# Side-chain swaps in a minibinder against a YrrC family helicase

The target is a YrrC family ATP-dependent DNA helicase from Arcobacteraceae.

Target sequence: MSENNQGEKLFNLSGVLKKVLYKNEETKYIIAVLENNQKICGNYFDTDIEKLVGEEIILKGDWTTHKKYGVQFQFQTLELREAEIFFFLTKIVKGIGKKFAHELLEKYDEEKLVEILNEKPEELLNFKGIKEKKLDKIVSSWNKFKHLRELGAFLSKFGVTSNLINKIYSHFSEVDNLIDKIKKIHIC

Starting binder sequence: MTEEEREQLEEAGLQVLDQMLENGMSFKQAGKDLYRNDREIIGDEAKEFTKKVEKKYEKEFMNQ

Here is the predicted structure of the unmutated complex.
């Protein structure tokens, strides 16, 4: 009955992502190591995990010990320690550097900038260095970035774990785009 | 690629193969999926790595 309540209490782990060792593009399951060589595994939906190499990340999940493969952290969630908007501006949107992103965040702060991107992006035209073409790139990238984040949160909220996703994938692996099909079912 | 990196990649591949098989995937499909995903990460070197993994489990692949 009480297999244990540890499923309700998640451990925290943070570190700098060093290297991705395995990535399944259909399930988004990864195996990676942090700079201290601590192995982590789980499903990451928000963006291509390779873009996070070199960034400090915050993981919530459980420690596991595999008799054959040793200790690893099975994360349920993986988030950047830095503000997501700064990561978005510098790593997702092409042509924006760290200096430019800092200037934007000095003027609008994080919460206001997110509000602008969501509701009234034309205000960014008032910022030096943003014209219509660059604004269009920023907004389209932001909407894609948000959609992937929402999918990851949705799957986590309904208890879809990496073990479950991988098990479904193993039984239906000859069905193309399994994650896309799951997403279509649940988004509609 | 360093020897440490190669060992880490090989261990991850074996771990994934074991997980796929434990979850009911056939050896044939697991080998195909491992090769595809390793190629996306390490490129053409994945061919030799995947062959090492398949050779280690060769008897089981031949029974599929």

All structures and effects on binding here are a prediction model's estimates, not measurements.

## Round 1: Q19N

The starting design is the first reference. Its Q19, in helix 1, hydrogen-bonds to target Y29. The Q19N change is predicted to hurt binding severely, and the variant cannot be placed on the target with confidence. Asparagine keeps the amide but is one methylene shorter, so it may fall short of the tyrosine.

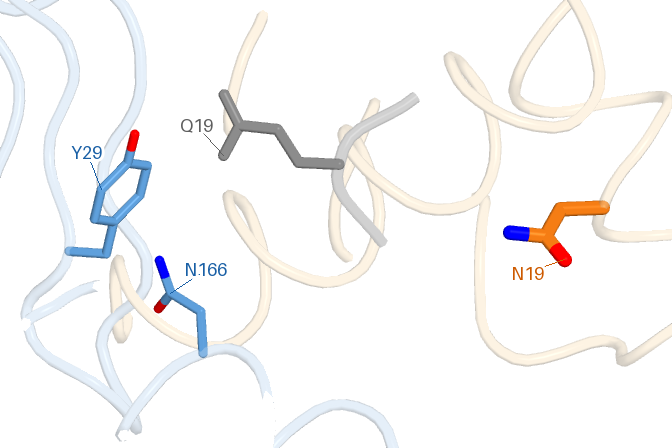
Q19N laid onto the reference pose near target Y29 and N166, with the old side chain gray, the new one orange and target residues blue. Throughout, dashed lines are the polar contacts of just the one model drawn; the discussion ignores those that don't recur across predictions.

## Round 2: E5L/L14A

In binder helix 1, E5 rests against target K19, while L14 lies against target Y69 and forms a backbone hydrogen bond with it. The E5L/L14A variant's predicted binding falls far short of the reference's. No reliable pose emerges. Leucine removes a negative charge beside a lysine, and alanine offers an aromatic ring little surface; either could be responsible.

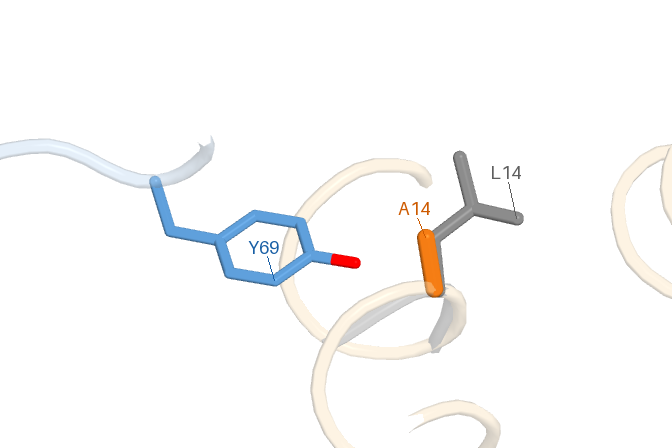
L14A beside target Y69.

## Round 3: E11A/L14G

Binder E11 forms a salt bridge with target K39 and, like L14 a turn further along, touches target Y69. With E11A/L14G in place, modelled binding falls steeply, and the pose is again uncertain. Alanine cannot keep the salt bridge, and glycine both removes a side chain and tends to loosen a helix. The pair probably undermines the support for the target's Y69 loop.

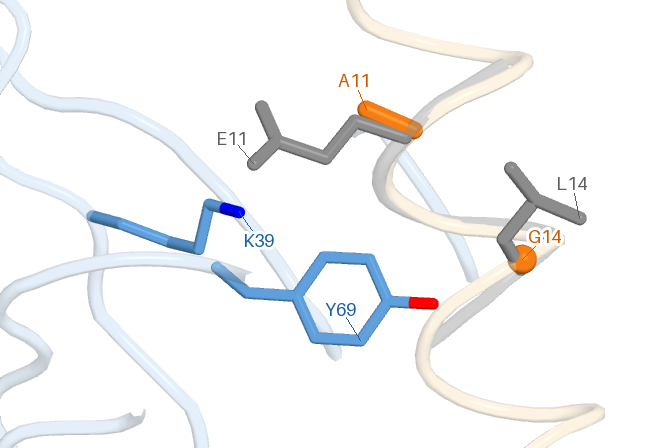
E11A/L14G with target K39 and Y69.

## Round 4: V16I/N37M

Binder V16 in helix 1 and N37 in helix 2 both touch target Y22. N37 also hydrogen-bonds to it and lies along target K23 and N24. Judged against the reference, V16I/N37M confers greatly diminished predicted binding. The model finds no dependable placement. Methionine cannot reproduce the amide's hydrogen bonding, and isoleucine's extra carbon may crowd the ring, but the effects cannot be separated.

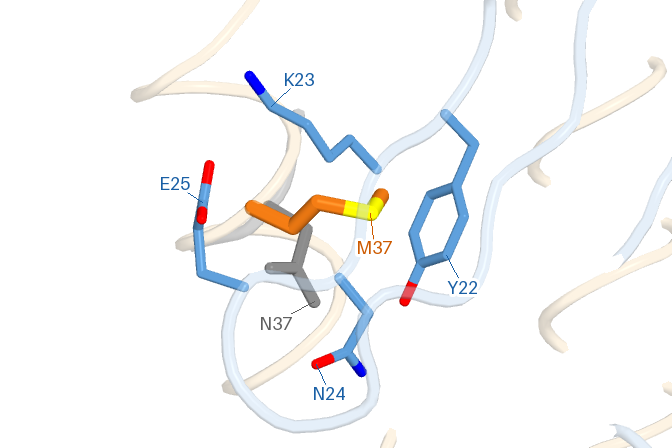
N37M laid onto the reference pose near target Y22, K23, N24 and E25.

## Round 5: L9F

Binder L9, in helix 1, sits against K19 and L21 on a target strand. The L9F variant's affinity is estimated to be higher than that of the reference. F9 keeps the same partners, and its broad ring plausibly covers the leucine and the lysine's hydrocarbon stem more fully. The gain comes even though binder E11 loses touch with target Y69 and binder R36 loses its salt bridge to target E26. L9F is carried forward as the new reference.

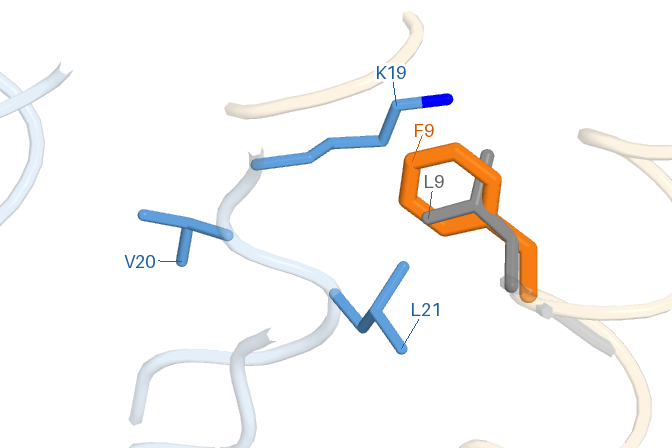
L9F with target K19, V20 and L21.

## Round 6: Q19M/F61Y

Binder Q19 hydrogen-bonds to target Y29, and F61, in helix 3, leans on target K68. The Q19M/F61Y variant's computed affinity appears much lower than the reference's. M19 still reaches Y29, through nonpolar contact, but Y61 has no lasting partner. Binder M25 also leaves target Y169 and S170, and binder D33 loses its hydrogen bond to Y169. These scattered losses suggest that this combination seats the binder differently, without showing that either residue is unsuitable in itself.

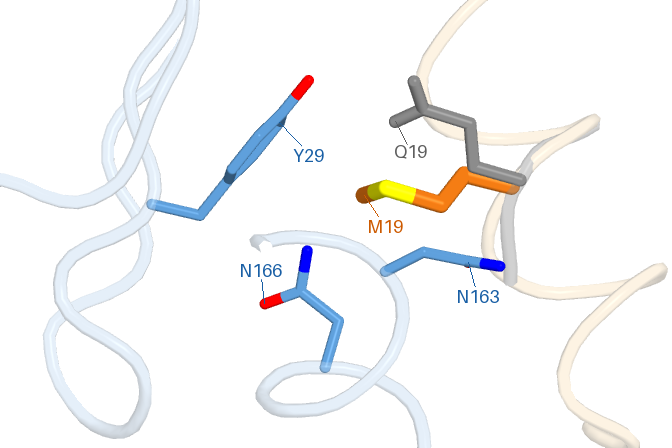
Q19M with target Y29, N163 and N166.

## Round 7: E40K/E48P

Binder E40, in helix 2, lies near the like-charged target E25, while E48 in helix 3 has no regular contact with the target. The E40K/E48P change is predicted to be neutral for binding, so the reference stays. K40 forms a salt bridge with E25, and P48 remains off the interface. An exposed salt bridge may be worth little in water, or proline's strain on the helix may cancel a gain.

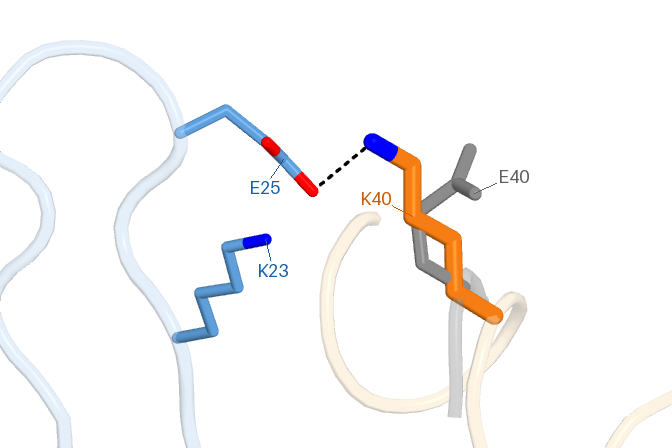
E40K with target K23 and E25.

## Round 8: L14M/E40K

In the reference, binder L14 makes its backbone hydrogen bond to target Y69, and E40 is still close to target E25. In the model, the L14M/E40K variant's binding underperforms the reference by a wide margin. M14 keeps the bond and lies against Y69, but K40 finds no stable partner. Binder E11 and Y57 gain contacts on the target's Y69 loop, while binder N23 and M25 lose theirs with target K167, Y169 and S170.

Because E40K was tolerated in round 7, suspicion falls on L14M. It may tilt the binder toward the loop and away from the target helix.

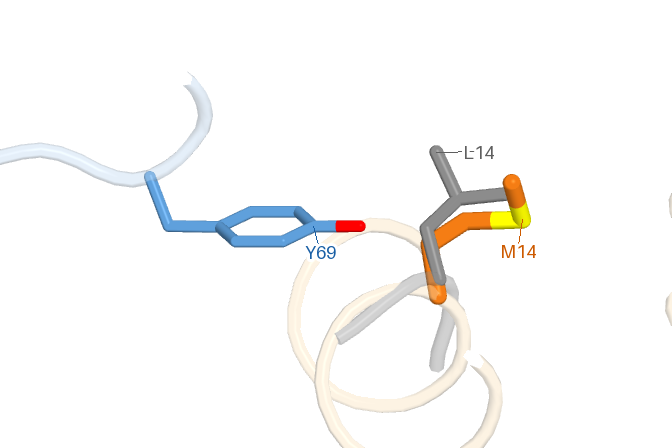
L14M beside target Y69.

## Round 9: D38N/F61Y

Binder D38, in helix 2, only grazes target L21 and Y22, and F61 rests on target K68. With D38N/F61Y in place, predicted binding rises. N38 makes no persistent contact, and Y61 keeps the contact with K68 that it lacked in round 6. The contacts do not explain the gain, though removing a charge near a nonpolar patch might help. Both swaps join L9F in the new reference.

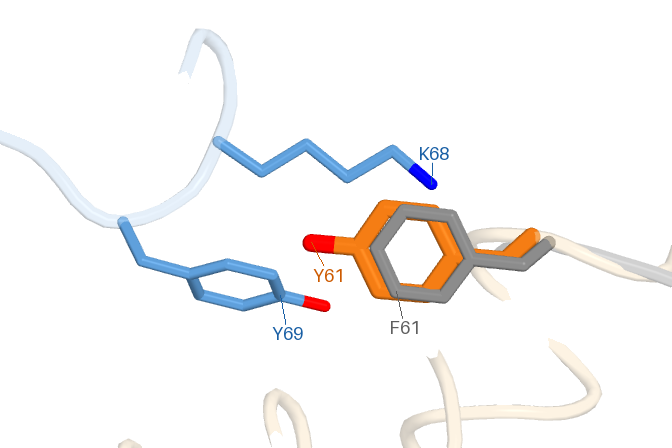
F61Y with target K68 and Y69.

## Round 10: Q8Y/Q15Y

Both glutamines lie in binder helix 1. Q8 touches target L21 and hydrogen-bonds to target N37; Q15 hydrogen-bonds to target K39 and Q72 and lies against Y69. Relative to the reference, Q8Y/Q15Y confers sharply diminished modelled binding. The variant has no trustworthy pose. Rigid, bulky rings probably fail to fit one or both of the spaces that slender glutamines occupy.

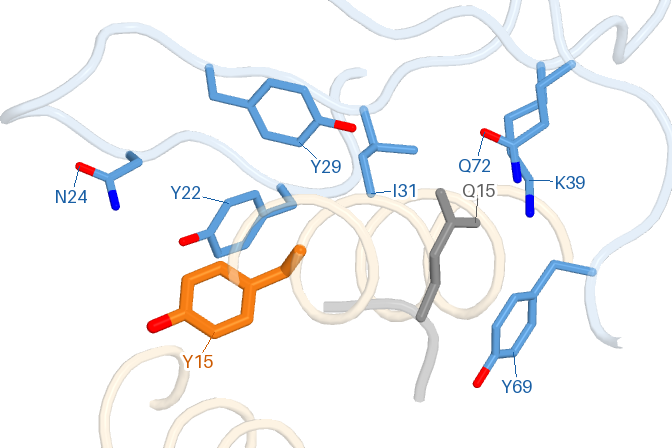
Q15Y laid onto the reference pose among target Y22, N24, Y29, I31, K39, Y69 and Q72.

## Round 11: Q29L/E40Q

In binder helix 2, Q29 brushes target S173, and E40 sits near target E25. The Q29L/E40Q variant's affinity is estimated to be close to that of the reference, which is retained. L29 still only brushes S173, Q40 lightly touches target K23 and E25, and binder D33 gains a hydrogen bond to target Y22. Both swapped positions seem peripheral, and relieving the charge repulsion again brings no evident benefit.

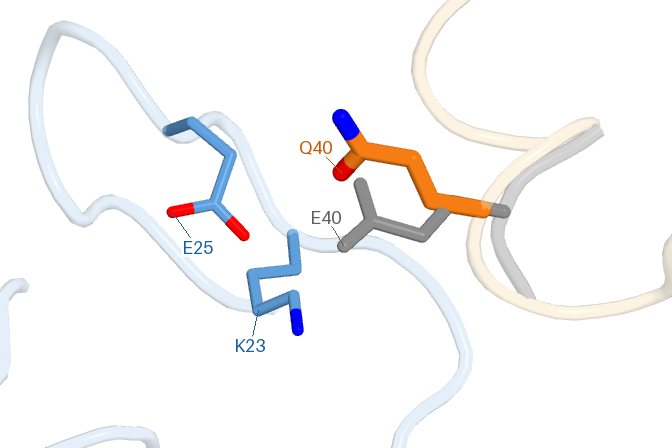
E40Q with target K23 and E25.

## Round 12: M20L/N23Q

Late in binder helix 1, M20 skims target Y22 and S170, while N23 rests on target K167 and makes a backbone hydrogen bond with target H171. Seemingly, the M20L/N23Q variant's predicted affinity is about the same as the reference's. L20 has no steady partner, and Q23 just reaches target N166. Binder M25 loses target S170, and binder D33 loses target Y169. This edge of the interface appears able to absorb some lost contacts. Neither swap is kept.

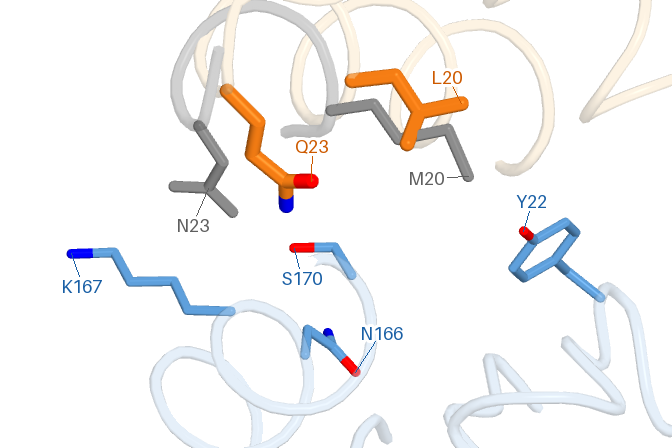
M20L/N23Q with target Y22, N166, K167 and S170.

## Round 13: F9L/Q15M

Binder F9 covers target K19 and L21, and Q15 hydrogen-bonds to target K39 and Q72 beside Y69. The F9L/Q15M change is computed to leave binding about level, and the reference stands. L9 touches only L21, while M15 nestles among target I31, K39, Y69 and Q72. Elsewhere, contacts are traded, with binder E4 gaining a salt bridge to target K18 and binder E5 leaving K19.

Since this pair undoes the favorable swap of round 5, methionine may be making up the difference. Position 15 evidently can do without its hydrogen bonds when a flexible side chain fills the space.

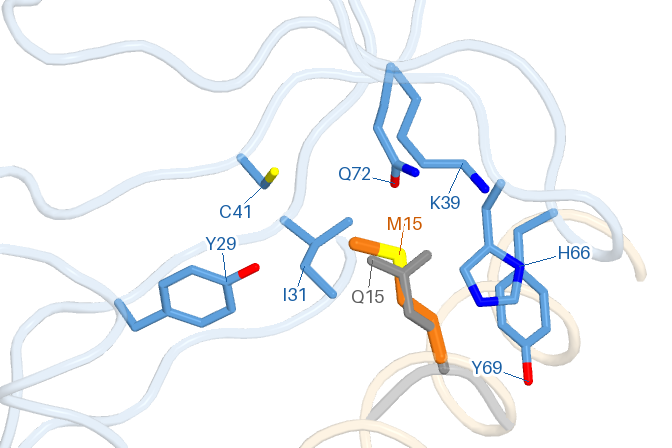
Q15M among target Y29, I31, K39, C41, H66, Y69 and Q72.

## Round 14: Q19W/Y57V

Binder Q19 hydrogen-bonds to target Y29, and Y57 in helix 3 makes glancing contact with target Y69. The Q19W/Y57V variant's predicted binding underperforms the reference. W19 lies against target N166 instead of Y29, and V57 is out of contact. Binder N23 loses target K167 and H171, and binder Y61 loses target K68, although binder E60 gains a salt bridge there. The large indole may push the target helix away, or valine may weaken the support from helix 3.

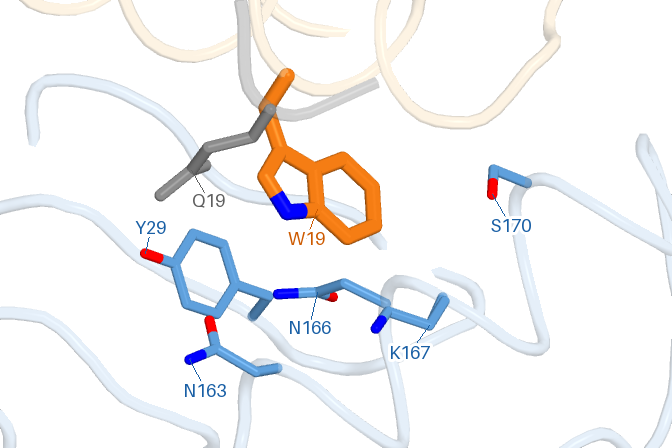
Q19W with target Y29, N163, N166, K167 and S170.

## Round 15: Q15K/I41E

Binder Q15 sits among target K39, Y69 and Q72, and I41 in helix 2 rests on target Y22 and K23. With Q15K/I41E in place, computed binding falls drastically. No convincing complex is obtained. Each swap brings a charge to a closely packed site: K15 would face target K39, and E41 would replace the nonpolar surface against Y22. Either could be costly.

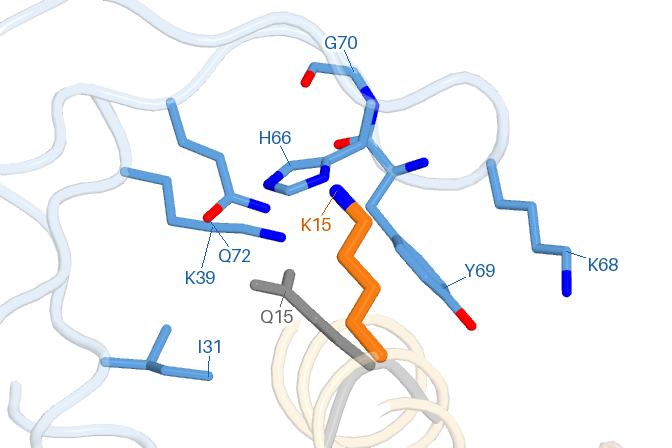
Q15K laid onto the reference pose among target I31, K39, H66, K68, Y69, G70 and Q72.

## Round 16: E11R/M25A

Binder E11 pairs with target K39, and M25, in the loop after helix 1, lies against target Y169 and S170. Judged against the reference, E11R/M25A confers diminished predicted binding. R11 loses the salt bridge and merely grazes target Y69, while A25 has no lasting contact. Binder N23 and D33 also lose contacts with the target helix. Charge reversal beside K39 and the shortened loop side chain are both plausible causes.

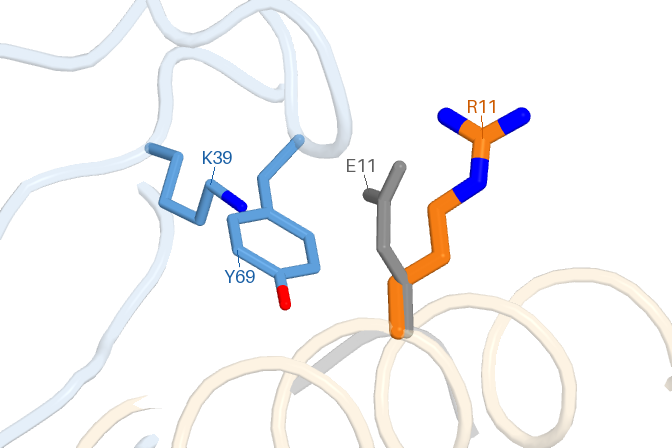
E11R with target K39 and Y69.

## Round 17: Q19M/I41L

Binder Q19 hydrogen-bonds to target Y29, and I41 touches target Y22 and K23. The Q19M/I41L variant's affinity is estimated to be higher than that of the reference. M19 spans target Y29 and N166, and L41 spreads across target V20, L21, Y22 and E50. Binder D33 moves from target Y169 to Y22, which binder L34 largely releases. Binder E4 gains a salt bridge to target K18, and binder E40 settles against target K23.

Leucine branches farther from the backbone than isoleucine and may fit the strand better. Neither swap is isolated, however, and the contrast with round 6 suggests that M19 depends on its surroundings. Both are carried into the new reference.

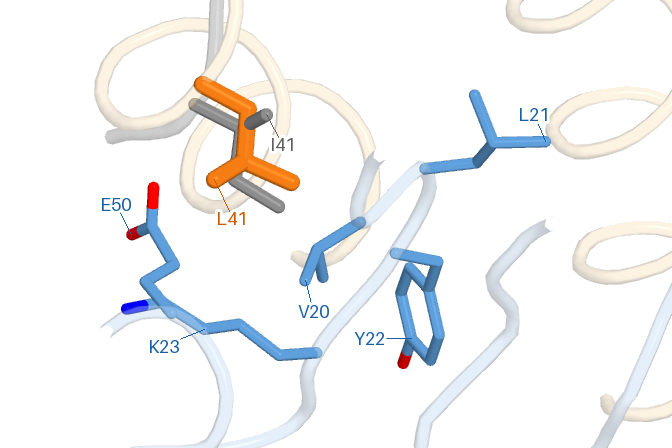
I41L with target V20, L21, Y22, K23 and E50.

## Round 18: N23D/L34F

Binder N23 rests on target K167, and L34 in helix 2 has only slight contact with target Y22. The N23D/L34F variant's modelled affinity appears far lower than the reference's. D23 holds no partner despite the nearby lysine, while F34 presses against Y22. Binder N37 gains contact with target N24, but hydrogen bonds from binder D33 to Y22 and from binder N37 to the target K23 backbone disappear, as does binder E40's packing against K23. The new ring may displace its neighbors, though the aspartate could share the blame.

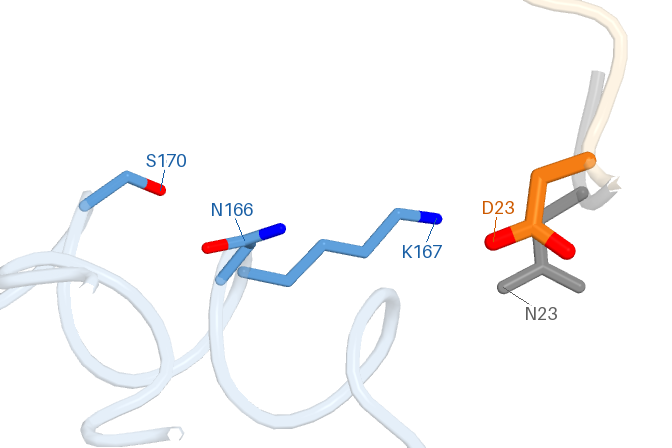
N23D with target N166, K167 and S170.

## What the target wants from a binder

The best design is the round 17 variant, carrying L9F/Q19M/D38N/I41L/F61Y. It has a confidently modelled interface and is predicted to bind far better than the starting design.

Final binder sequence: MTEEEREQFEEAGLQVLDMMLENGMSFKQAGKDLYRNNRELIGDEAKEFTKKVEKKYEKEYMNQ

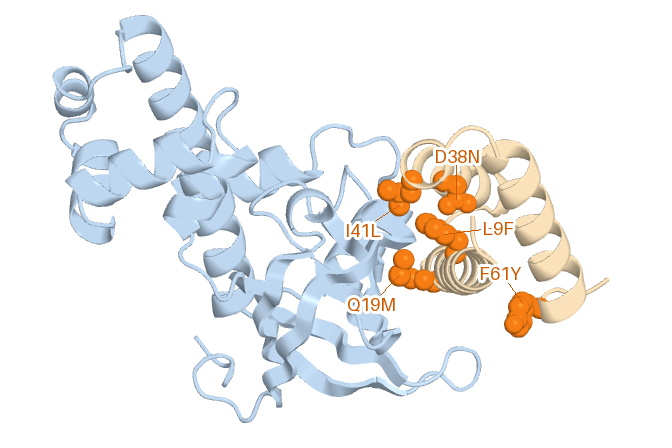
The whole final complex, with the target pale blue, the binder pale orange and the side chains that differ from the start as orange spheres.

The predictions favor nonpolar cover for the target strand from K19 to Y22. Phenylalanine at binder position 9 is the only gain traced to a single swap. Binder A12, V16 and L41 complete this surface, while binder D33 and N37 supply hydrogen bonds to target Y22 and the K23 backbone.

Around target K39 and Y69, the predictions favor glutamate at binder position 11, leucine at 14 and a slender, uncharged glutamine or methionine at 15, with an aromatic ring at 61 against target K68. Binder position 19 seems to need a long, flexible side chain that reaches target Y29, either glutamine or, in the right setting, methionine. Binder positions 29 and 40 appear permissive.

The predictions argue against shortening position 19. On the weaker evidence of paired swaps, they also disfavor replacing binder L14, removing the negative charge at 11, placing charge at 15 or 41, adding large rings at 8, 15 or 19, and crowding target Y22 from positions 16, 34 or 37.